The target was the DJ-1/PfpI domain-containing protein of Triticum turgidum subsp. durum.

Target sequence: MEFALALVEQLYGKEKVEQIAKPMLVRYECGYSMKEVNSVEWHCSGTPKVLLPLANGIEEMEAIILVDALRRAKADVVVASIEGGVEITARYGTRIVADVMLGEAADRAPFDLIIVPGGMPGAKTLGGCEQLVALLKKQAEANRPYGAIGAATAHVLEPHGLLKVRADREGDDVRIHGRAAHGR

Starting minibinder sequence: MTITVSTYEVEYEGKDYDVDVFRDEDGEILFFILKEADGSPEDAIIGLPHPEIDTLEDQVFLFLFLINN

Backbone model:
């Protein structure tokens, strides 16, 4: 959290930070409302093992945010490259070194969660990776959670029959499928 | 470990958005995912909480303000 504010000030200066703060004063004078319509818990009694696959051209902010958030929440995140080496180049030029190749990561299955980052062309490349699709199908068959962000929903989940829209009285869109919690 | 995903219906200047908020077991916001309610999943945007903003309502408002300006 402090990192994001410090980064904004470093890149754009103090004036930009003040521009961010001023809208908060206007909030009460515009058409803005917010209502919680659903809440789901993902619970793992041990250290959850999470697979995050990467390809060239994925959206680096989505990948980095997921790794950071999940590791701060104390998950064991395995970052795996589907390319010919562990280094990938993300959509906007950031070089990212994965922990392992996907083939080696597959030996660590089963995963408690598989999350696929978006970004083009990375999401399309991930959707064409037969080994990743097989892992996702096994995840779905075992009723273990998996999900995708942005373009990966359309290019990885939908084409392989892995996209399910969960509808209930409060919400219509689902980006993470399956169950992680012990509900019964 | 527990991660909570709360889904919100948000109205901002006449447009409807769906926002999924991810929290750790201490209730701290990890990130959120925002999409226009009738938009494509490909249009979903990931956001980080601003460190000086205390409430979710203000976090989402700031994010919406910034992407619309």
């Amino acid at each position: 959290m402090e990192f994001a504010l410090a980064l904004v000030e470093q890149l754009y200066g103090k004036e930009k930070v003040e521009q961010i703060a001023k809208p908060m004063l206007v909030r009460y004078e515009c058409g803005y409302s917010m209502k919680e319509v659903n809440s789901v818990e993902w619970h793992c009694s041990g250290t959850p093992k999470v697979l995050l696959p990467l390809a060239n051209g994925i959206e680096e902010m989505e990948a980095i945010i997921l790794v950071d958030a999940l590791r701060r929440a104390k998950a064991d995140v395995v970052v795996a490259s589907i390319e010919g080496g562990v280094e990938i180049t993300a959509r906007y030029g950031t070089r990212i070194v994965a922990d392992v190749m996907l083939g080696e990561a597959a030996d660590r299955a089963p995963f408690d969660l598989i999350i696929v980052p978006g970004g083009m062309p990375g999401a399309k490349t991930l959707g064409g990776c037969e080994q990743l699709v097989a892992l996702l199908k096994k995840q779905a068959e075992a009723n273990r959670p998996y999900g995708a962000i942005g373009a990966a929903t359309a290019h990885v989940l939908e084409p392989h029959g892995l996209l399910k829209v969960r509808a209930d009285r409060e919400g219509d869109d689902v980006r993470i499928h399956g169950r992680a919690a012990h509900g019964r | 470990m527990t991660i909570t995903v709360s889904t919100y219906e948000v109205e901002y200047e006449g447009k409807d958005y769906d926002v999924d908020v991810f929290r750790d077991e201490d209730g701290e916001i990890l990130f959120f995912i925002l999409k226009e309610a009738d938009g494509s999943p490909e249009d979903a945007i990931i956001g980080l909480p601003h460190p000086e903003i205390d409430t979710l309502e203000d976090q989402v408002f700031l994010f919406l303000f910034l992407i619309n300006n």

All structures and binding effects described here were predicted by computation, and none was measured in a laboratory.

The first mutant, E57F+D58K, altered the binder's helix, where E57 made a backbone hydrogen bond to target Y32 and lay against M34, and D58 met target M24. Predicted binding fell far below that of the reference, the best design so far and at this stage the starting one. No reliable complex emerged, so any explanation is tentative, but replacing two acids may have been unfavorable near target R27.

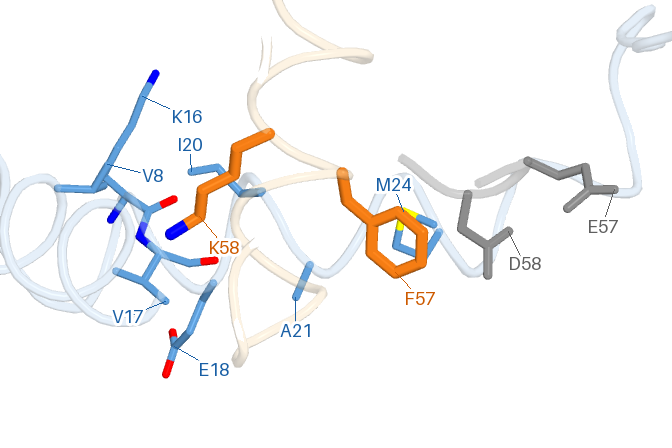
E57F+D58K is overlaid on the reference pose near target I20, A21 and M24, with old side chains gray, new ones orange and target residues blue. These views use one predicted model apiece and draw its polar contacts as dashes; some don't hold up in repeat predictions, and the text doesn't count them.

F31M+P41S+E42D+F61D changed four interface residues. F31, on the third strand, rested on target helix residues I65, L66 and A69. In a loop, P41 met target T153, while E42 touched A151 and A154 and hydrogen-bonded to H155. Helical F61 lay against target R27 and Y32. With these substitutions, the target was predicted to be engaged less well. The binder moved: M31 kept its partners and D61 formed a salt bridge with target R27, but S41 and D42 largely disengaged and E57 left target M34. The new charge pair apparently could not offset the lost packing.

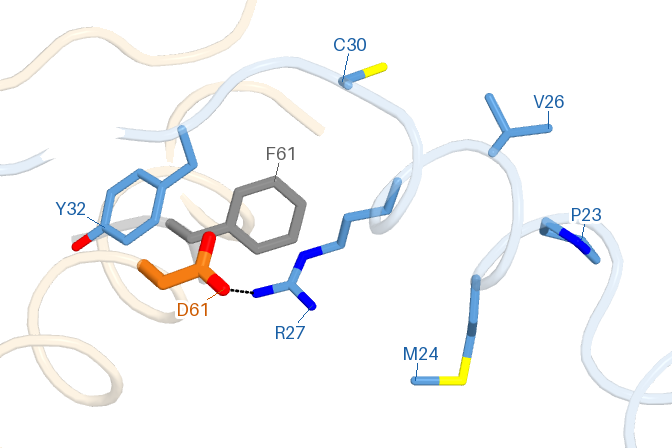
F61D is shown with target P23, R27 and Y32.

F31L+K35L+A44G+E57Q revisited F31 and E57, along with K35, which grazed target R175, and A44, which had no lasting contact. The modelled binder was looser than the reference. In a displaced pose, L31 reached only target A69, and Q57 lay against Y32 instead of M34. Binder M1 also lost target A75, and D20 its salt bridge to R175. Leucine may have been too small at position 31, although its effect was not isolated.

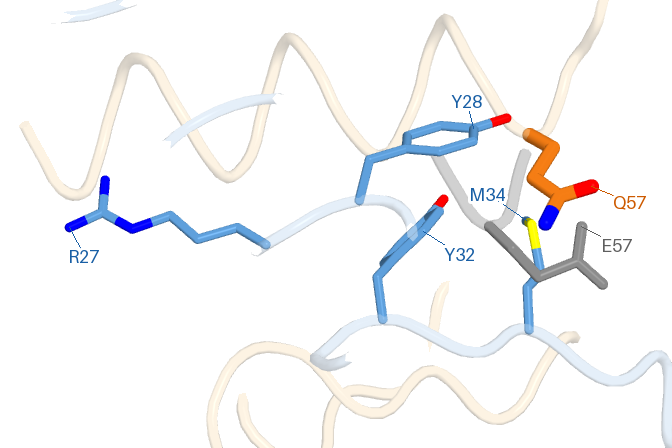
E57Q is shown with target R27, Y32 and M34.

P49N+E57W replaced a loop proline that made no consistent contact and the glutamate beside target Y32 and M34. This form was predicted to grip the target far less tightly, and its placement was uncertain. Together with the first mutant, it suggested that an aromatic ring fitted poorly at position 57, though losing the proline could also have loosened the loop.

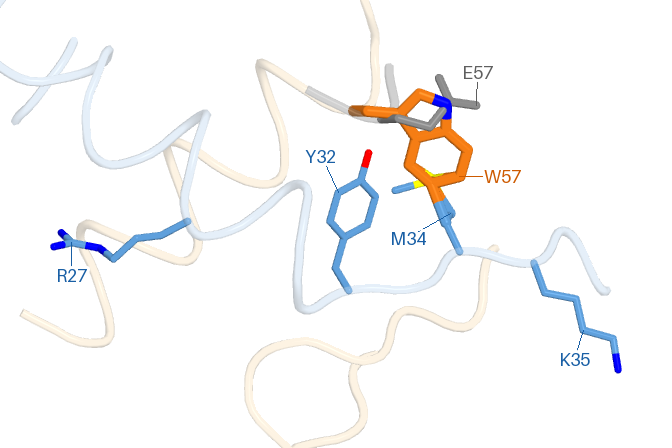
E57W is shown with target R27, Y32, M34 and K35.

In S6L+F22L+E52L+F61V, the original first-strand S6 hydrogen-bonded to target S39, second-strand F22 touched target I176, loop residue E52 was free, and F61 covered target R27 and Y32. The computed outcome was a loss of binding. L6 kept only packing with target S39, L22 lost I176, and V61 lost the backbone hydrogen bond to Y32. As the binder repositioned, V10 and Y12 left target Y32 and E13 lost its backbone bond to G31. Fraying at this end of the first strand probably contributed.

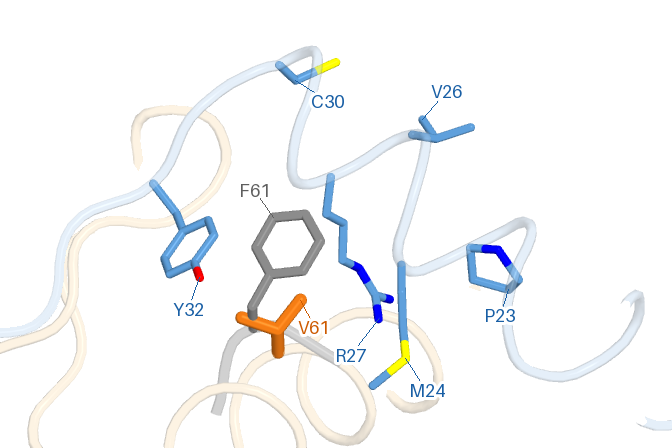
F61V is shown with target P23, R27 and Y32.

A37L+I46R changed a non-contacting loop alanine and the fourth-strand isoleucine that sat against target E62 and I65. With both installed, the binder was expected to be greatly inferior, and no dependable structure was obtained. Arginine might in principle have paired with target E62, but burying its charge beside I65 was plausibly too costly.

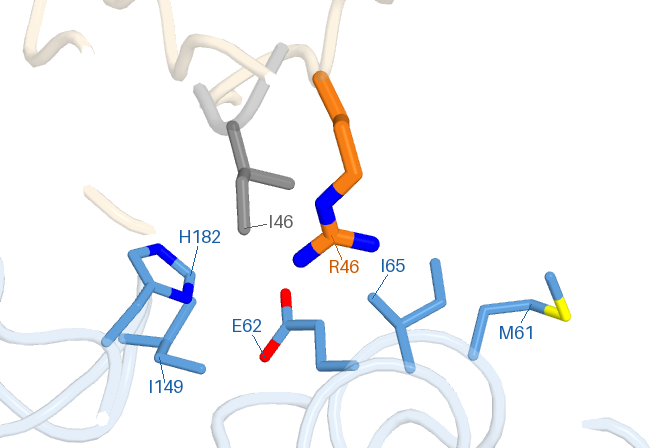
I46R is shown with target E62, I65 and I149.

D20G+K35F+E57Q+L62A replaced second-strand D20 and third-strand K35, both beside target R175, together with E57 beside target Y32 and M34, and helical L62, which had no regular target partner. Predicted binding was sharply down, with no trustworthy complex to explain it. Glycine in a strand and a shortened helix leucine could each have destabilized the binder itself.

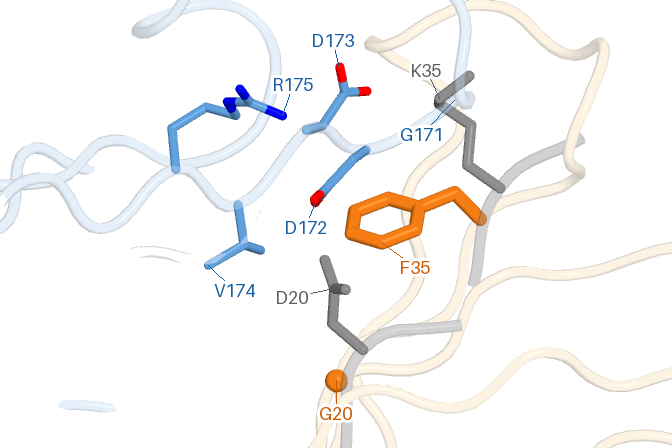
K35F and D20G are shown with target D172, D173 and R175.

L30M+H50N altered third-strand L30, which only brushed target A69 and R72, and loop residue H50, which had no stable contact. The target was predicted to be engaged better, and this mutant became the reference. M30 settled against target A69, while N50 stayed clear of the interface. The longer, flexible methionine probably reached the target helix more easily, although H50N may have helped indirectly. The salt bridge from D20 to target R175 disappeared, suggesting that it was dispensable.

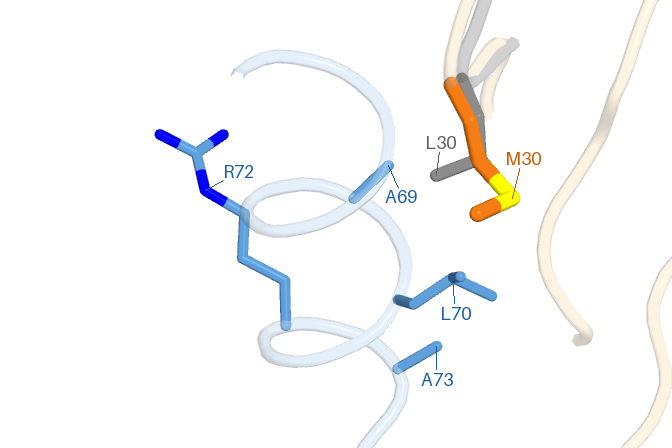
L30M is shown with target A69, L70, R72 and A73.

F31W+I46M changed two strand residues facing that same target helix, F31 against I65, L66 and A69, and I46 against E62 and I65. The modelled binder was tighter than the reference, and both substitutions were carried forward. W31 covered target L66, A69 and L70, while M46 retained E62 and I65 and added L66 and I149. Together they seemed to fill this largely hydrophobic surface more completely, even though binder E42 lost target A151 and its hydrogen bond to H155.

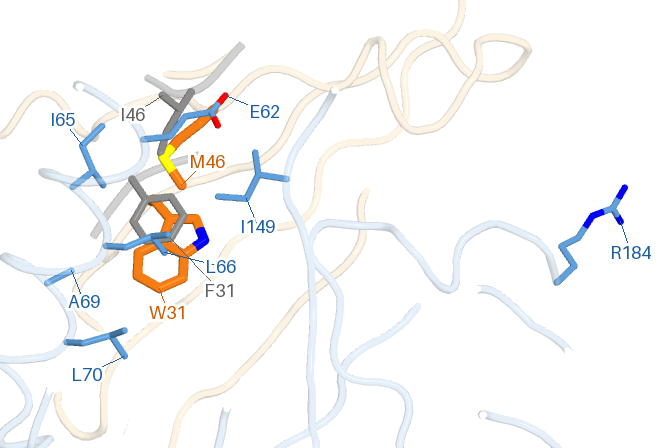
F31W+I46M is shown with target E62, I65, L66, A69, L70 and I149.

P41Y+I53L replaced the proline against target T153 and a loop isoleucine away from the interface. This form was predicted to grip about as tightly as the reference, which was retained. Y41 still met only target T153 and L53 found no partner, so the larger ring apparently added little useful surface.

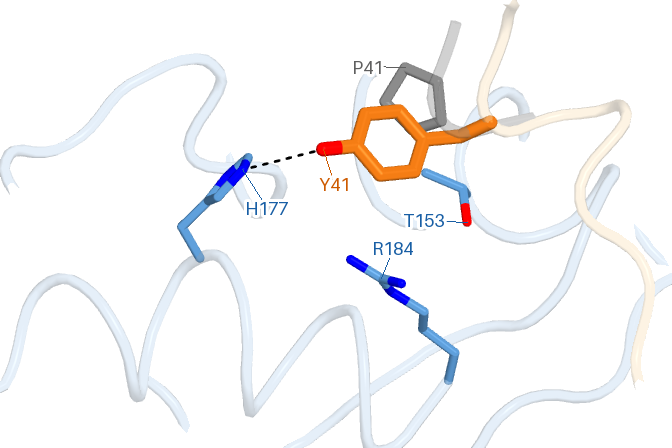
P41Y is shown with target T153, H177 and R184.

T7R+D20S altered first-strand T7, which made backbone bonds to target V37 and N38 and leaned on V37, and D20, now only marginally near target H177 and R179. The computed result was weaker binding. R7 preserved the backbone bonds but lay against target N38 instead of V37, and S20 made no lasting contact. The branched threonine may have suited both the strand and the neighboring valine better.

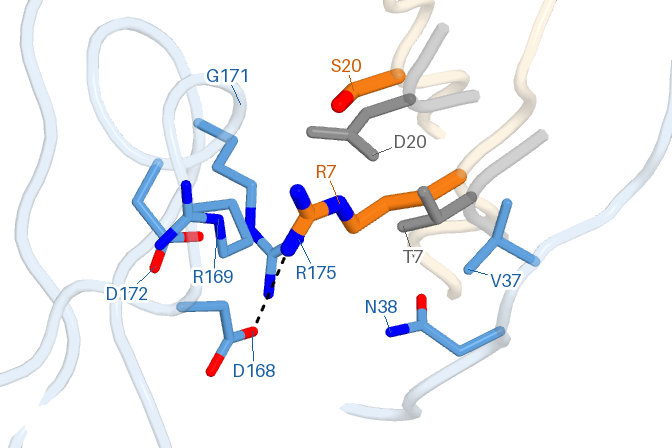
T7R+D20S is shown with target V37, N38, D172 and R175.

M30L+E42D shortened M30, by then against target A69 and L70, and E42, which touched target A154 and lay near the like-charged E158. With these installed, the binder was expected to be much inferior. L30 kept only target A69, and D42 merely skimmed G150, A151 and A154. Reach seemed to matter, consistent with the earlier L30M and E42D mutants, but the loss could not be divided between the two sites.

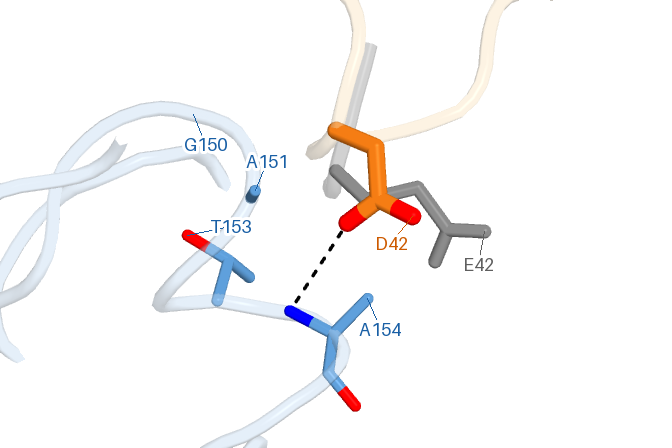
E42D is shown with target G150, A151, T153 and A154.

Y8S+A44F replaced Y8, which spanned target M34, K35 and E36 and hydrogen-bonded to E36, and A44, which grazed target G150. Predicted binding dropped steeply, and the binder could not be placed with confidence. Serine presumably could not reproduce the tyrosine's broad contact, while phenylalanine may have crowded the loop.

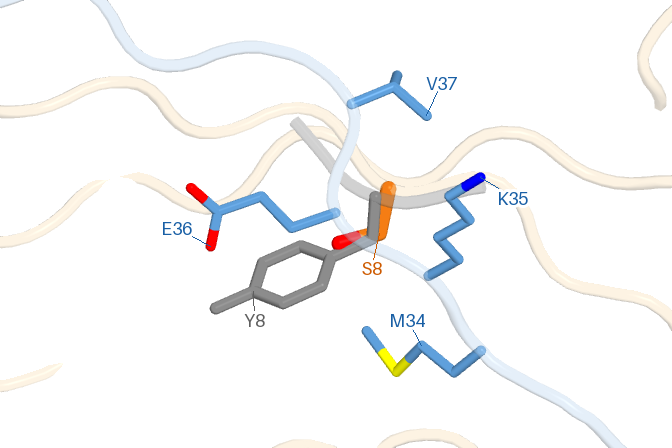
Y8S is shown with target M34, K35, E36 and V37.

E11D+L64F changed first-strand E11, backbone-bonded to target S33, and helical L64, at the fringe of target Y32. The target was predicted to be engaged less well. Both contacts persisted and so did not explain the decline, although aspartate generally favors strands less than glutamate does.

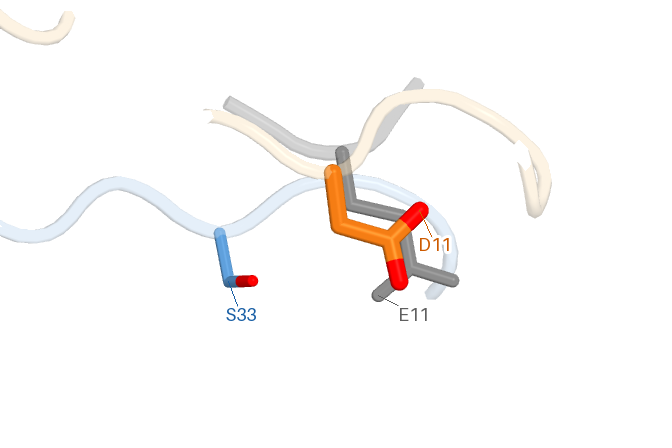
E11D is shown with target S33.

D20T+D58T removed two acids, the peripheral D20 near target H177 and R179, and D58, which touched target M24 and in this reference formed a salt bridge with R27. The modelled binder was looser. T20 had no consistent partner, T58 only brushed target L25, and F61 lost a contact with target C30 as the binder moved. Losing the charge pair with target R27 was a plausible cause.

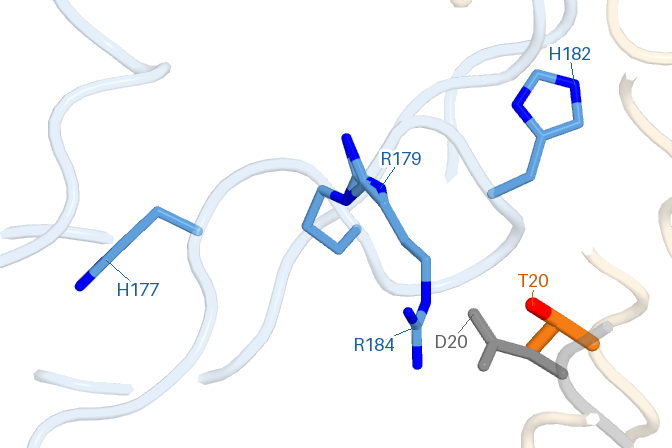
D20T is shown with target H177, R179, H182 and R184.

M1S+W31M+M46H+F61D replaced M1, which lay among target P48, A73 and A75 and was backbone-bonded to C44, both W31 and M46 on the target helix around L66, and F61 against target R27, C30 and Y32. This form was predicted to grip far less tightly, and no credible complex resulted. Making several hydrophobic anchors smaller or more polar at once probably removed too much packing.

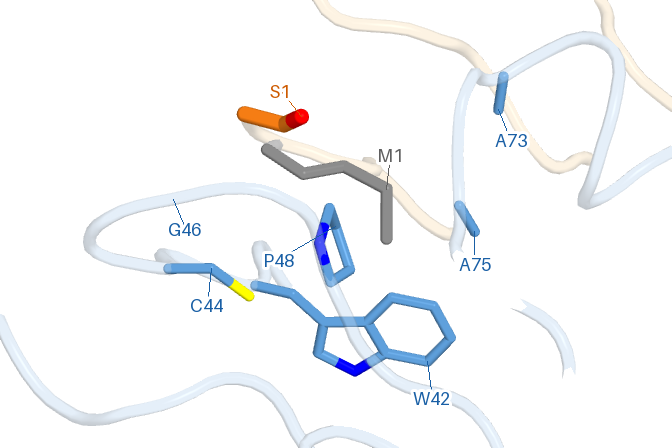
M1S is shown with target W42, C44, P48, A73 and A75.

E25S+S40P+P41Y+I53L changed four loop residues, of which only P41 touched the target, at T153. The computed outcome was a gain in binding, and the mutant became the reference. Y41 now reached target L163 and R179 as well as T153, and E42 regained A151, while S25, P40 and L53 made no sustained contact. Because P41Y+I53L alone had been neutral, the gain appeared to require E25S, S40P or both. The adjacent proline may have stiffened the loop and oriented the tyrosine.

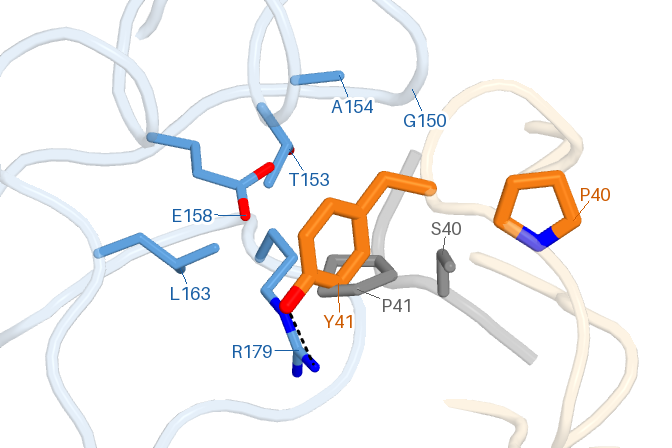
P41Y and S40P are shown with target T153, A154, L163 and R179.

This last design, carrying E25S+L30M+F31W+S40P+P41Y+I46M+H50N+I53L, was the best overall. It had a confidently modelled interface and was predicted to bind far better than the starting design.

Final binder sequence: MTITVSTYEVEYEGKDYDVDVFRDSDGEIMWFILKEADGPYEDAIMGLPNPELDTLEDQVFLFLFLINN

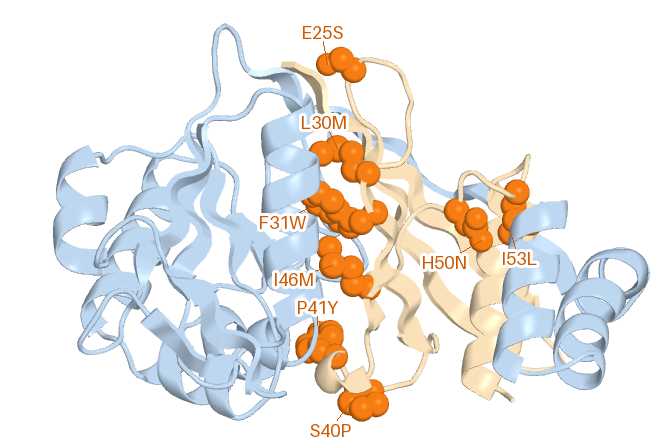
The final complex is shown with the target pale blue, the binder pale orange and the side chains that differ from the start as orange spheres.

Taken together, the predictions favored a binder whose first strand paired with the target from G31 to C44, with methionine at binder position 1, threonine at 7, tyrosine at 8 and glutamate at 11. The target surface formed by I65, L66, A69, L70 and I149 was best served by long or broad hydrophobic side chains, namely binder M30, W31 and M46. Near target A151 to A154, the preferred binder loop had proline at 40, tyrosine at 41 and glutamate at 42. The binder's helix fared best with acids at 57 and 58 and phenylalanine at 61, facing target R27, Y32 and M34.

The predictions disfavored shortening these anchors, placing charged or polar side chains at binder positions 46 or 61, and introducing aromatic rings at 57. Because every substitution was tested alongside others, these preferences were better supported as combinations than as rules for single positions.